Refining a nanobody against a bacterial EthD domain-containing protein

The starting design is a 118-residue nanobody that sits across a helical stretch, a loop and a strand of its target, a bacterial EthD domain-containing protein.

Target sequence: MVKAIYLIRRKSDLSTEDFHRYWRDVHGAIAARIPGLRRYVQCHAVTANGDQSEYDGAAEAWFDDMEAVRRAVASPEYAAARADEARFIDLDRTTLIFTEEVPILA

Starting nanobody: QVQLVESGGGLVRPGGSLRLSCAASGSTSGLSVMGWYRQAPGKQRELVARINSGGGTKYADSVKGRFTISRDNAKNAVYLQMNSLKPEDTAVYYCNAALSPNGALSYWGQGTQVTVSS

A model of the two together, with the target as the first chain:
Amino acid sequence: MVKAIYLIRRKSDLSTEDFHRYWRDVHGAIAARIPGLRRYVQCHAVTANGDQSEYDGAAEAWFDDMEAVRRAVASPEYAAARADEARFIDLDRTTLIFTEEVPILA
Amino acid sequence: QVQLVESGGGLVRPGGSLRLSCAASGSTSGLSVMGWYRQAPGKQRELVARINSGGGTKYADSVKGRFTISRDNAKNAVYLQMNSLKPEDTAVYYCNAALSPNGALSYWGQGTQVTVSS
Repeated sequence: MVKAIYLIRRKSDLSTEDFHRYWRDVHGAIAARIPGLRRYVQCHAVTANGDQSEYDGAAEAWFDDMEAVRRAVASPEYAAARADEARFIDLDRTTLIFTEEVPILA
Repeated sequence: QVQLVESGGGLVRPGGSLRLSCAASGSTSGLSVMGWYRQAPGKQRELVARINSGGGTKYADSVKGRFTISRDNAKNAVYLQMNSLKPEDTAVYYCNAALSPNGALSYWGQGTQVTVSS
């Protein structure tokens, strides 16, 4: 099982409210169509008053293995999701890693 | 599978110009960042220029104003126009494509030599 962790920041001209609403209500349905996704979770950053996170959130996506990831990346559904990111994500300041989860406290 | 093939390198005099091309085969529509890196002998590979799928660009300070990156999404190609070349620009130039600016799931070309010499 491979987990992708995708850290994102909103576009500078977008309010935090509009960013989170668009990601949840519009982009989520688009990204959920990516083939091979076993689980998809949006982690919306929780910001307290005066607490300025570097990131506005993280997407978590689970695939069977890196071959499943490569098939997903090649899909038209993935292309559509990436094209939609230009609507709300600062594309120059994203961070993506592929991980293997090691449970410490189940 | 994605394969990247560079062309356009060569020998040029200081002040000259070259245009590098990178042709991508396979599906690149999910790859949000394409760019050029270079490596001179005895040095680490460094970013020269990159372009995201929305057309946003970033350049190394040493090439700003002299180099221009462009992308043709219909042809799955990226280009580097190199003007006012200096001996310090001598390096192997590599095309790169990745899912993100930090280089996740990246693909590299074989490299093309650029030599700037009198």

Numbering runs sequentially along each chain, without an antibody scheme. All structures and binding changes here are computed predictions, not experimental observations.

In the binding loop CDR1, Ser27 rests against target Ala74, while the Gly30 backbone and Ser32 hydrogen-bond to target Arg82. In CDR2, Asn52 touches target Leu91 and hydrogen-bonds to Asp92. In CDR3, Leu99 nestles among target Val73, Tyr78, Leu96 and Phe98, with its backbone hydrogen-bonded to Arg82. Pro101 lies against target Asp92 and Thr94, and Asn102 touches Thr95 and hydrogen-bonds to the Leu96 backbone. Ala104 meets target Leu96, and Leu105 meets target Arg70.

Every replacement is in the nanobody. Each variant is built on and compared with the best design so far, and its replacements are dropped unless said to be kept.

Ala104Leu, in CDR3, is predicted to weaken binding greatly. Alanine's methyl group sits against target Leu96, but with leucine the complex cannot be modelled reliably. The space beside this strand may be too tight for a larger side chain.

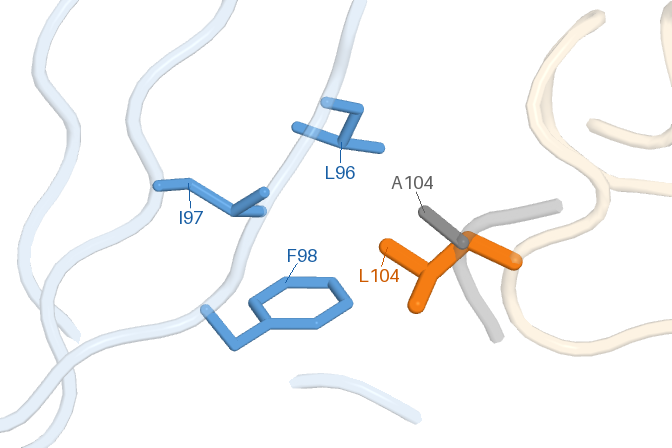
Ala104Leu near target Leu96, Ile97 and Phe98, with the old side chain gray, the new one orange and target residues blue. These views use one predicted model apiece and draw its polar contacts as dashes; the discussion ignores those that don't recur across predictions.

The CDR1 variant Ser27Asn/Ser29Glu/Gly30Arg is expected to be a much weaker binder. The original residues lie along target Ala74, Ala79 and Arg82, and the variant finds no dependable position. Arginine at 30 would bring bulk and positive charge near Arg82, although the three changes cannot be separated.

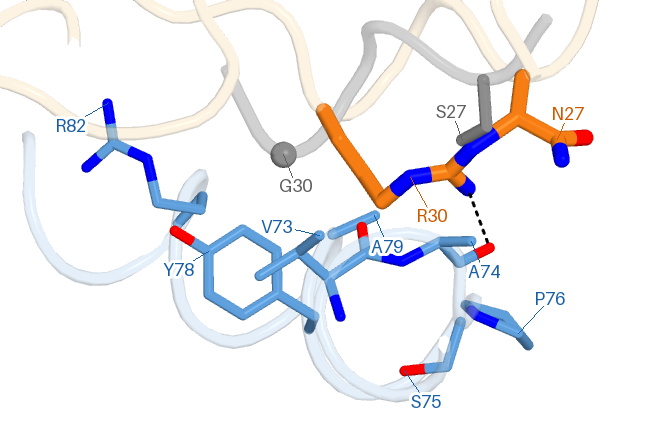
Gly30Arg and Ser27Asn near target Val73, Ala74, Tyr78 and Arg82.

With Ser27Asn/Ser29Tyr/Gly30Lys, binding is again predicted to weaken sharply. How this variant sits is uncertain too. Both this and the previous variant have asparagine at 27 and a long, positive side chain at 30, so either feature, or added bulk at 29, could be responsible.

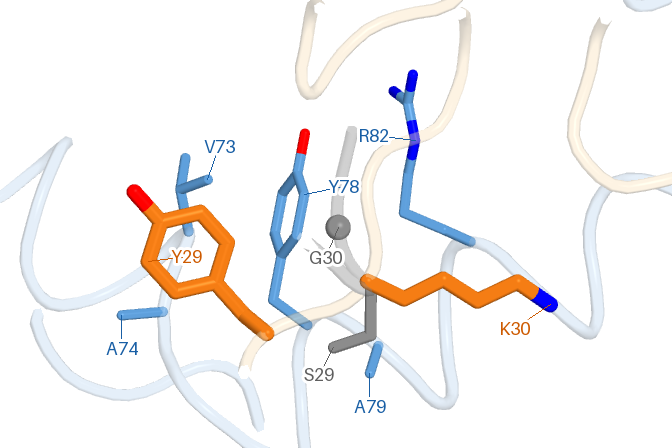
Gly30Lys and Ser29Tyr, laid onto the earlier design's pose, near target Tyr78, Ala79 and Arg82.

Ser100Arg, in CDR3, is predicted to weaken binding. Serine only grazes target Arg82, Thr94 and Leu96, whereas arginine presses against Tyr6, Arg82 and Leu96 and hydrogen-bonds to Tyr78. However, it places positive charge beside Arg82, and the nanobody's Ser32 and Asn52 lose their hydrogen bonds. These costs seem to outweigh the added contact.

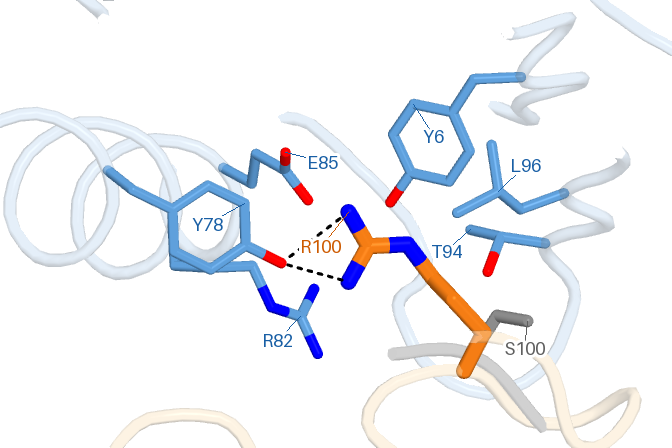
Ser100Arg near target Tyr6, Tyr78, Arg82 and Leu96.

Ser29Lys/Asn102Ser/Leu105Gln is expected to give a far weaker binder. No trustworthy arrangement emerges. Serine may be too short to keep Asn102's hydrogen bond to the target's Leu96 backbone, but Leu105, beside target Arg70, also turns polar, and position 29 gains a charge.

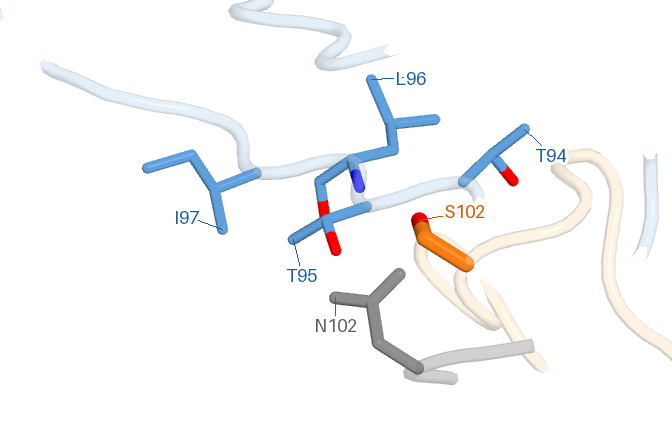
Asn102Ser, laid onto the earlier design's pose, near target Thr94 through Ile97.

Ser29Ala/Gly30Ala/Ser32Asn is predicted to leave binding about unchanged. Position 29 stays in faint contact. Ala30 keeps the backbone hydrogen bond to target Arg82 and adds contact with Tyr78, while Asn32 hydrogen-bonds to the target's Leu91 backbone in place of Arg82. CDR1 evidently accommodates these modest changes.

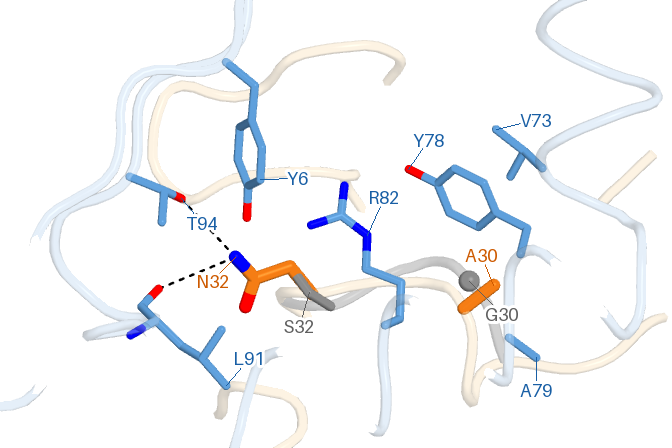
Gly30Ala and Ser32Asn near target Tyr78, Arg82 and Leu91.

Ser29Ala/Leu31Phe/Gly54Ala, spanning CDR1 and CDR2, is predicted to strengthen binding. Where Ser29 skims target Ala79, alanine settles against Tyr78, Ala79 and Arg82. Positions 31 and 54 touch only lightly before and after. Ser27 gains a hydrogen bond to the target's Val73 backbone and Ser100 meets target Leu96, though Ser32 and Asn52 lose their hydrogen bonds. A closer fit to the helix may help, but Ser29Ala brought no net gain in the previous combination. All three replacements are kept.

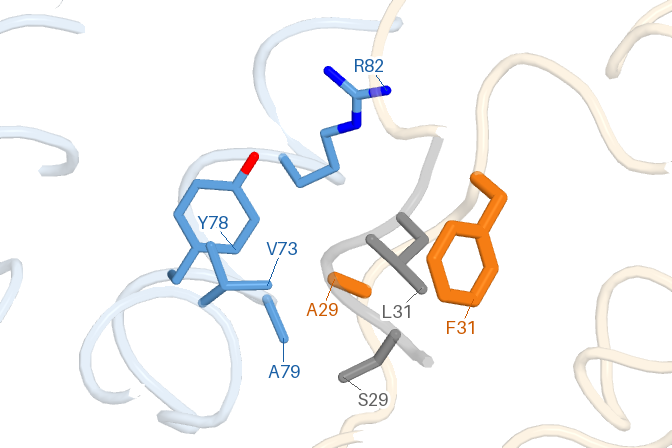
Ser29Ala and Leu31Phe near target Val73, Tyr78, Ala79 and Arg82.

Leu99Gln/Ser100Ile/Asn102Thr is expected to be a much weaker binder. The model cannot place it with confidence. Glutamine puts a polar group where Leu99 meets target Val73 and Tyr78, isoleucine adds bulk near Leu96, and threonine may not reach that residue's backbone as Asn102 does. Any of these could unsettle CDR3.

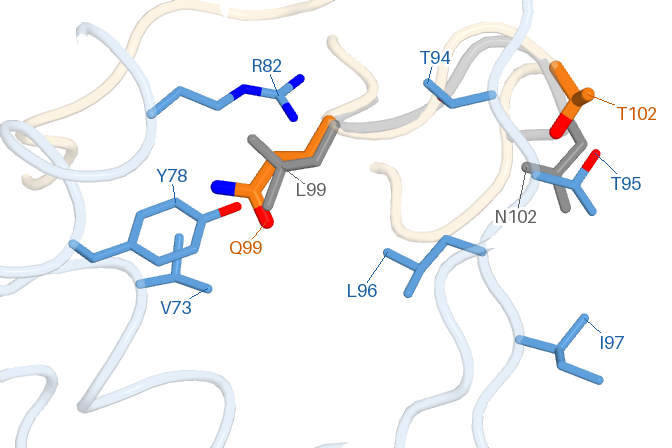
Leu99Gln and Asn102Thr, laid onto the earlier design's pose, near target Val73, Tyr78 and Leu96.

For Thr28Phe/Ser100Gln/Leu105Glu, the prediction is far weaker binding. Phe28 turns a faint contact into a broad one with target Val73, Tyr78 and Ala79, and Gln100 reaches Tyr6 and hydrogen-bonds to Thr94. Glu105 hydrogen-bonds to target Tyr78, but lies against Leu96 and Phe98 and gives up leucine's contacts with Val69, Arg70 and Val73. The nanobody's Ala29 also leaves Tyr78 and Ala79. A charge on this greasy patch and a displaced CDR1 are both plausible costs.

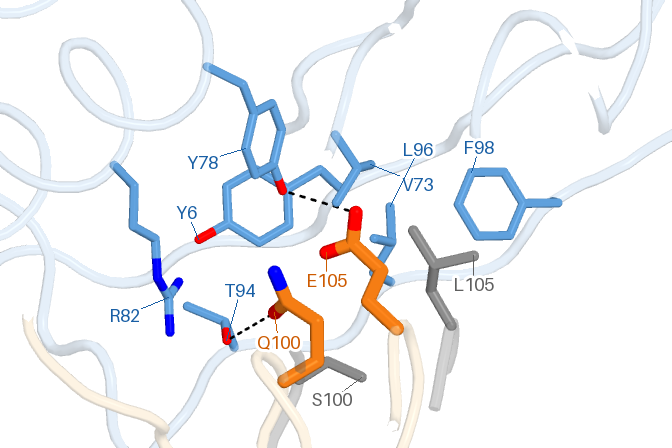
Leu105Glu and Ser100Gln near target Tyr6, Tyr78, Thr94, Leu96 and Phe98.

Ser27Tyr is predicted to make little difference to binding. Serine's hydrogen bond to the target's Val73 backbone and its contact with Ala74 give way to a tyrosine lying against Val73 and Tyr78. The exchange appears roughly even, and Ser27 stays.

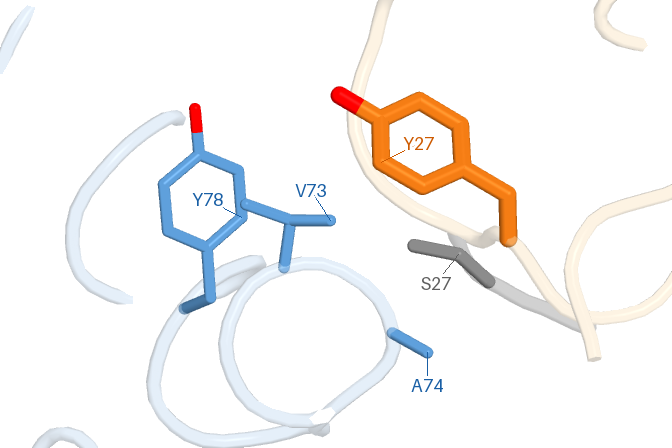
Ser27Tyr near target Val73, Ala74 and Tyr78.

Ala104Ile is expected to make a weaker binder. Isoleucine touches target Phe98 as well as Leu96, but the nanobody's Leu99 loses target Tyr78, Leu105 loses target Val73, and Ser27 loses its hydrogen bond. Together with the leucine result, this suggests that bulk at 104 pushes other contacts out of place.

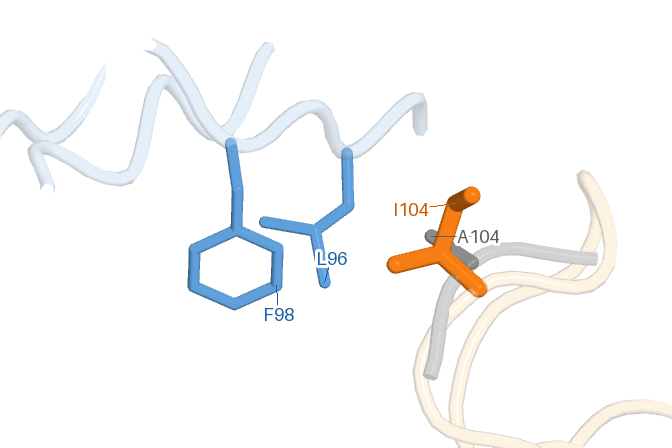
Ala104Ile near target Leu96 and Phe98.

Ser106Asp, in CDR3, is predicted to strengthen binding. Serine brushes target Arg70, and aspartate makes no lasting contact, so its own contacts do not explain the gain. Longer-range attraction to Arg70 or a shift in the loop is possible. Elsewhere, Asn52 regains its contact with target Leu91 and its hydrogen bond to Asp92, and Ser32 meets target Arg82, while CDR1 loses some hold on Val73 and Tyr78. Asp106 is kept.

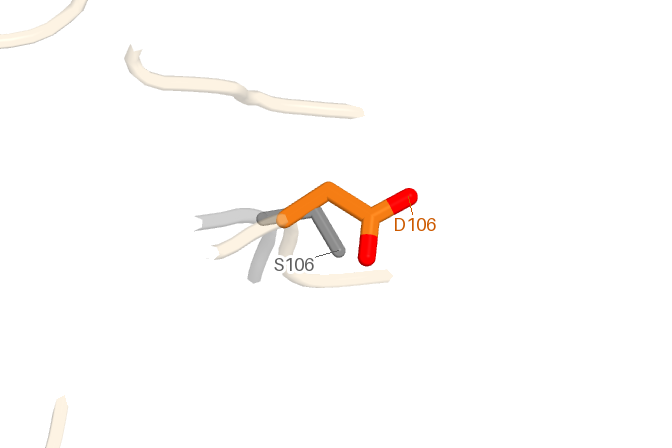
Ser106Asp, with no target residue close enough to be drawn.

Gly30Phe/Arg50Asn/Asn102Tyr is predicted to weaken binding severely. The bound arrangement becomes uncertain. Large rings replace two residues that hydrogen-bond to the target, Gly30 at Arg82 and Asn102 at Leu96, and may crowd those sites. In CDR2, a positive charge near target Asp92 disappears as well.

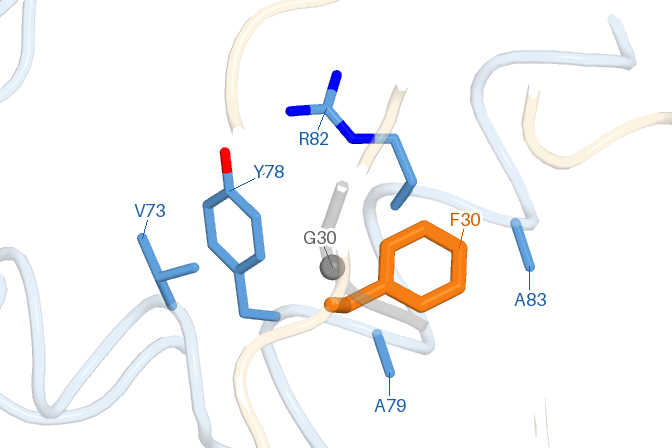
Gly30Phe, laid onto the earlier design's pose, near target Tyr78, Ala79 and Arg82.

Ala29Pro/Ser32Leu/Ser53Tyr is expected to be a stronger binder. Position 29 moves from target Ala79 to Val73, and the nanobody's Gly30 gains a backbone-to-backbone hydrogen bond with Val73. Both serines touch target Arg82; Leu32 extends that contact to Leu91, and Tyr53 extends it to Ala83. Proline may steady CDR1, while leucine and tyrosine suit these nonpolar neighbors and arginine's hydrocarbon stem. Although CDR3 loses contact with target Met66 and Phe98, all three replacements are kept.

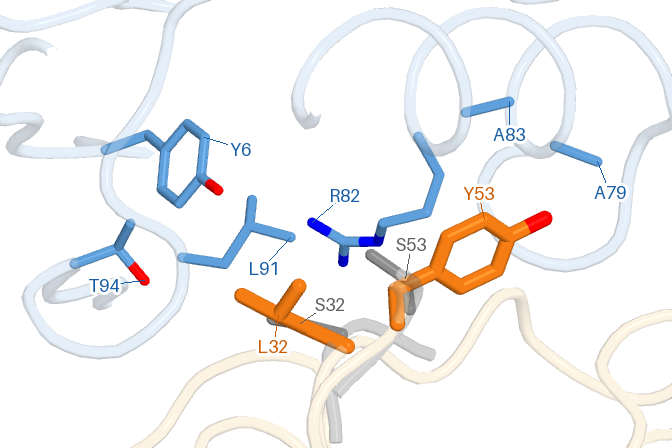
Ser32Leu and Ser53Tyr near target Arg82, Ala83 and Leu91.

Binding is predicted to weaken with Phe31Tyr. Phenylalanine hardly reaches target Arg82, whereas tyrosine lies against Tyr78, Ala79 and Arg82 and hydrogen-bonds to Arg82 and the Val73 backbone. Yet the nanobody's Pro29 and Gly30 both lose their hold on Val73. The added hydroxyl seems to rearrange CDR1 at its neighbors' expense.

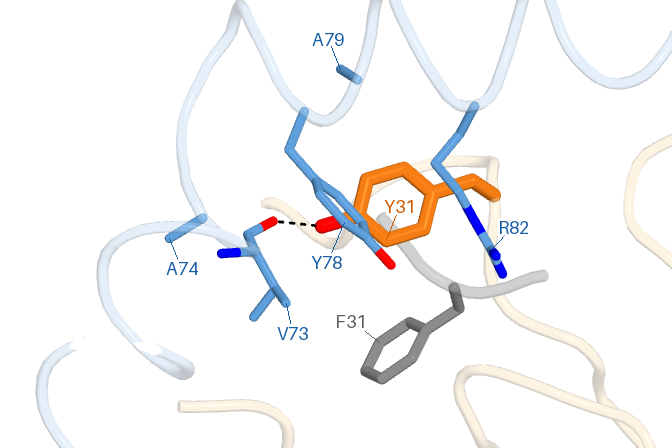
Phe31Tyr near target Val73, Tyr78, Ala79 and Arg82.

Tyr53Ser/Leu99Ala/Pro101Ser is expected to yield a far weaker binder. Ser53 gives up target Arg82 and Ala83. Ala99 retains the backbone hydrogen bond to Arg82 but no longer reaches Val73 or Leu96. Ser101 hydrogen-bonds to target Asp92 and Thr94, where proline simply rests. Such bonds compete with water and apparently cannot repay the lost nonpolar contact and proline's rigidity.

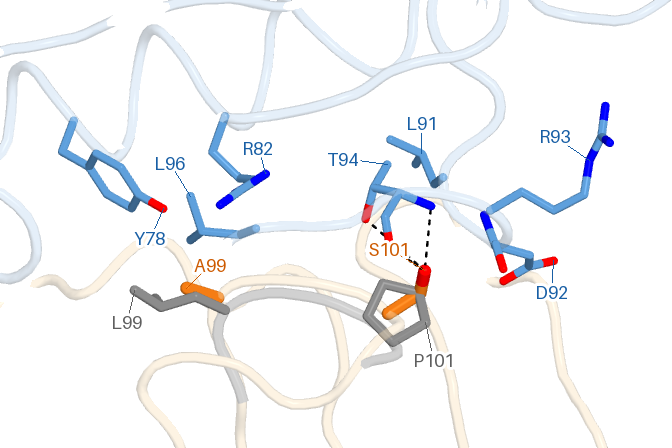
Pro101Ser and Leu99Ala near target Arg82, Asp92, Thr94 and Leu96.

Leu32Asn/Tyr53Ser/Ala54Gly is predicted to weaken binding markedly. It has no reliable modelled position. The replacements remove side chains that cover target Arg82, Ala83 and Leu91, and glycine may also loosen CDR2.

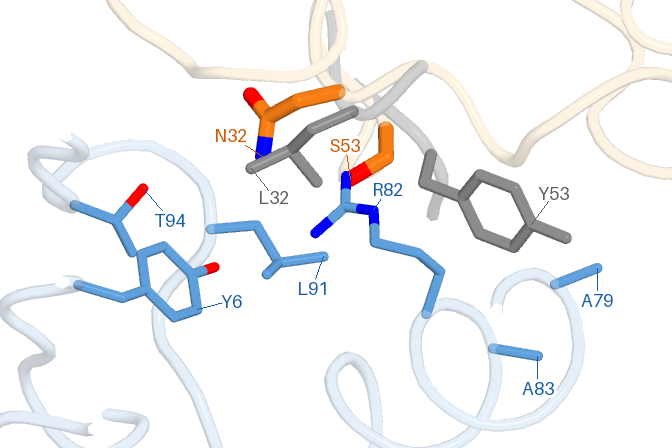
Leu32Asn and Tyr53Ser, laid onto the earlier design's pose, near target Arg82, Ala83 and Leu91.

A much weaker binder is expected from Gly30Trp/Leu32Phe/Tyr53Val. Trp30 lies against target Arg82 and Ala83 but lacks glycine's backbone hydrogen bonds to Val73 and Arg82. Phe32 and Val53 leave Arg82 and retain only glancing contacts. All three new side chains are hydrophobic, so shape probably matters as much as greasiness.

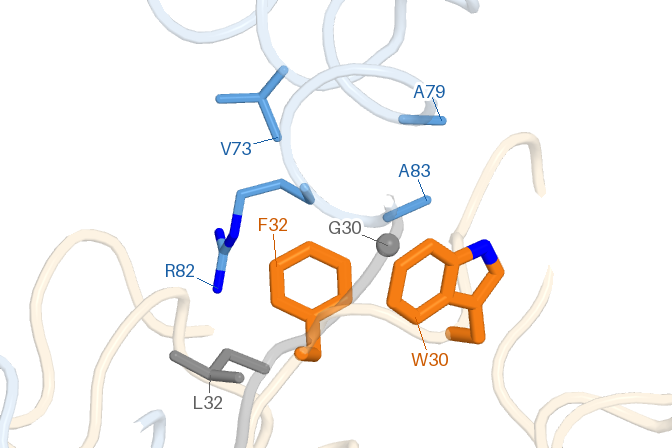
Gly30Trp and Leu32Phe, with the old nanobody laid onto the new pose, near target Val73, Arg82 and Ala83.

Thr28Ile/Leu32Asn/Tyr53Ser is predicted to weaken binding. Position 28 remains at the fringe, near target Val73 and Ala74. Asn32 still touches target Arg82 but trades nonpolar contact with Leu91 for a hydrogen bond to its backbone, and Ser53 loses tyrosine's close fit to Arg82 and Ala83. The predicted loss is milder than when this pair accompanies Ala54Gly, hinting that Ala54 helps, though Ile28 also differs.

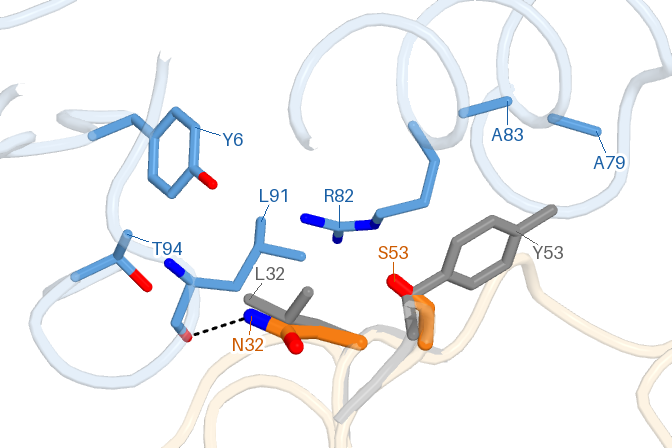
Leu32Asn and Tyr53Ser near target Arg82, Ala83 and Leu91.

The best design overall is the one reached with Ala29Pro/Ser32Leu/Ser53Tyr. Relative to the start it carries Ser29Pro/Leu31Phe/Ser32Leu/Ser53Tyr/Gly54Ala/Ser106Asp. It is expected to be a far stronger binder, and its interface is modelled with confidence.

Final nanobody: QVQLVESGGGLVRPGGSLRLSCAASGSTPGFLVMGWYRQAPGKQRELVARINYAGGTKYADSVKGRFTISRDNAKNAVYLQMNSLKPEDTAVYYCNAALSPNGALDYWGQGTQVTVSS

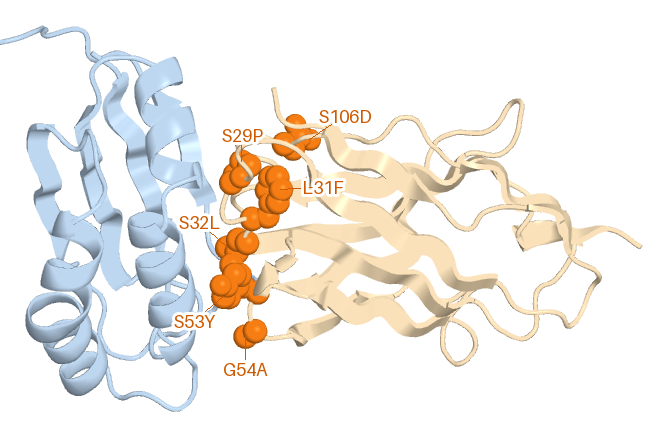
The whole final complex, with the target pale blue, the nanobody pale orange and side chains that differ from the start as orange spheres.

The predictions favor a binder that surrounds target Arg82 with backbone hydrogen bonds, from nanobody positions 30 and 99, and with well-fitted leucine at 32 and tyrosine at 53, which also cover target Leu91 and Ala83. They favor proline at 29 and a small residue at 30 beside target Val73, and leucine at 99 between Val73 and Leu96. Along the target's loop and strand, they favor Asn52 hydrogen-bonding to Asp92, Pro101 against Asp92 and Thr94, and Asn102 hydrogen-bonding to the Leu96 backbone. Most of these preferences come from grouped replacements and are less certain individually.

Single replacements support alanine at 104, phenylalanine over tyrosine at 31, serine over arginine at 100, and aspartate at 106. The predictions argue against bulk at 30, 100 and 104, positive charge beside target Arg82, and polar substitutes for Leu99 or Leu105. Above all, they disfavor new contacts made at the cost of those already holding the loops in place.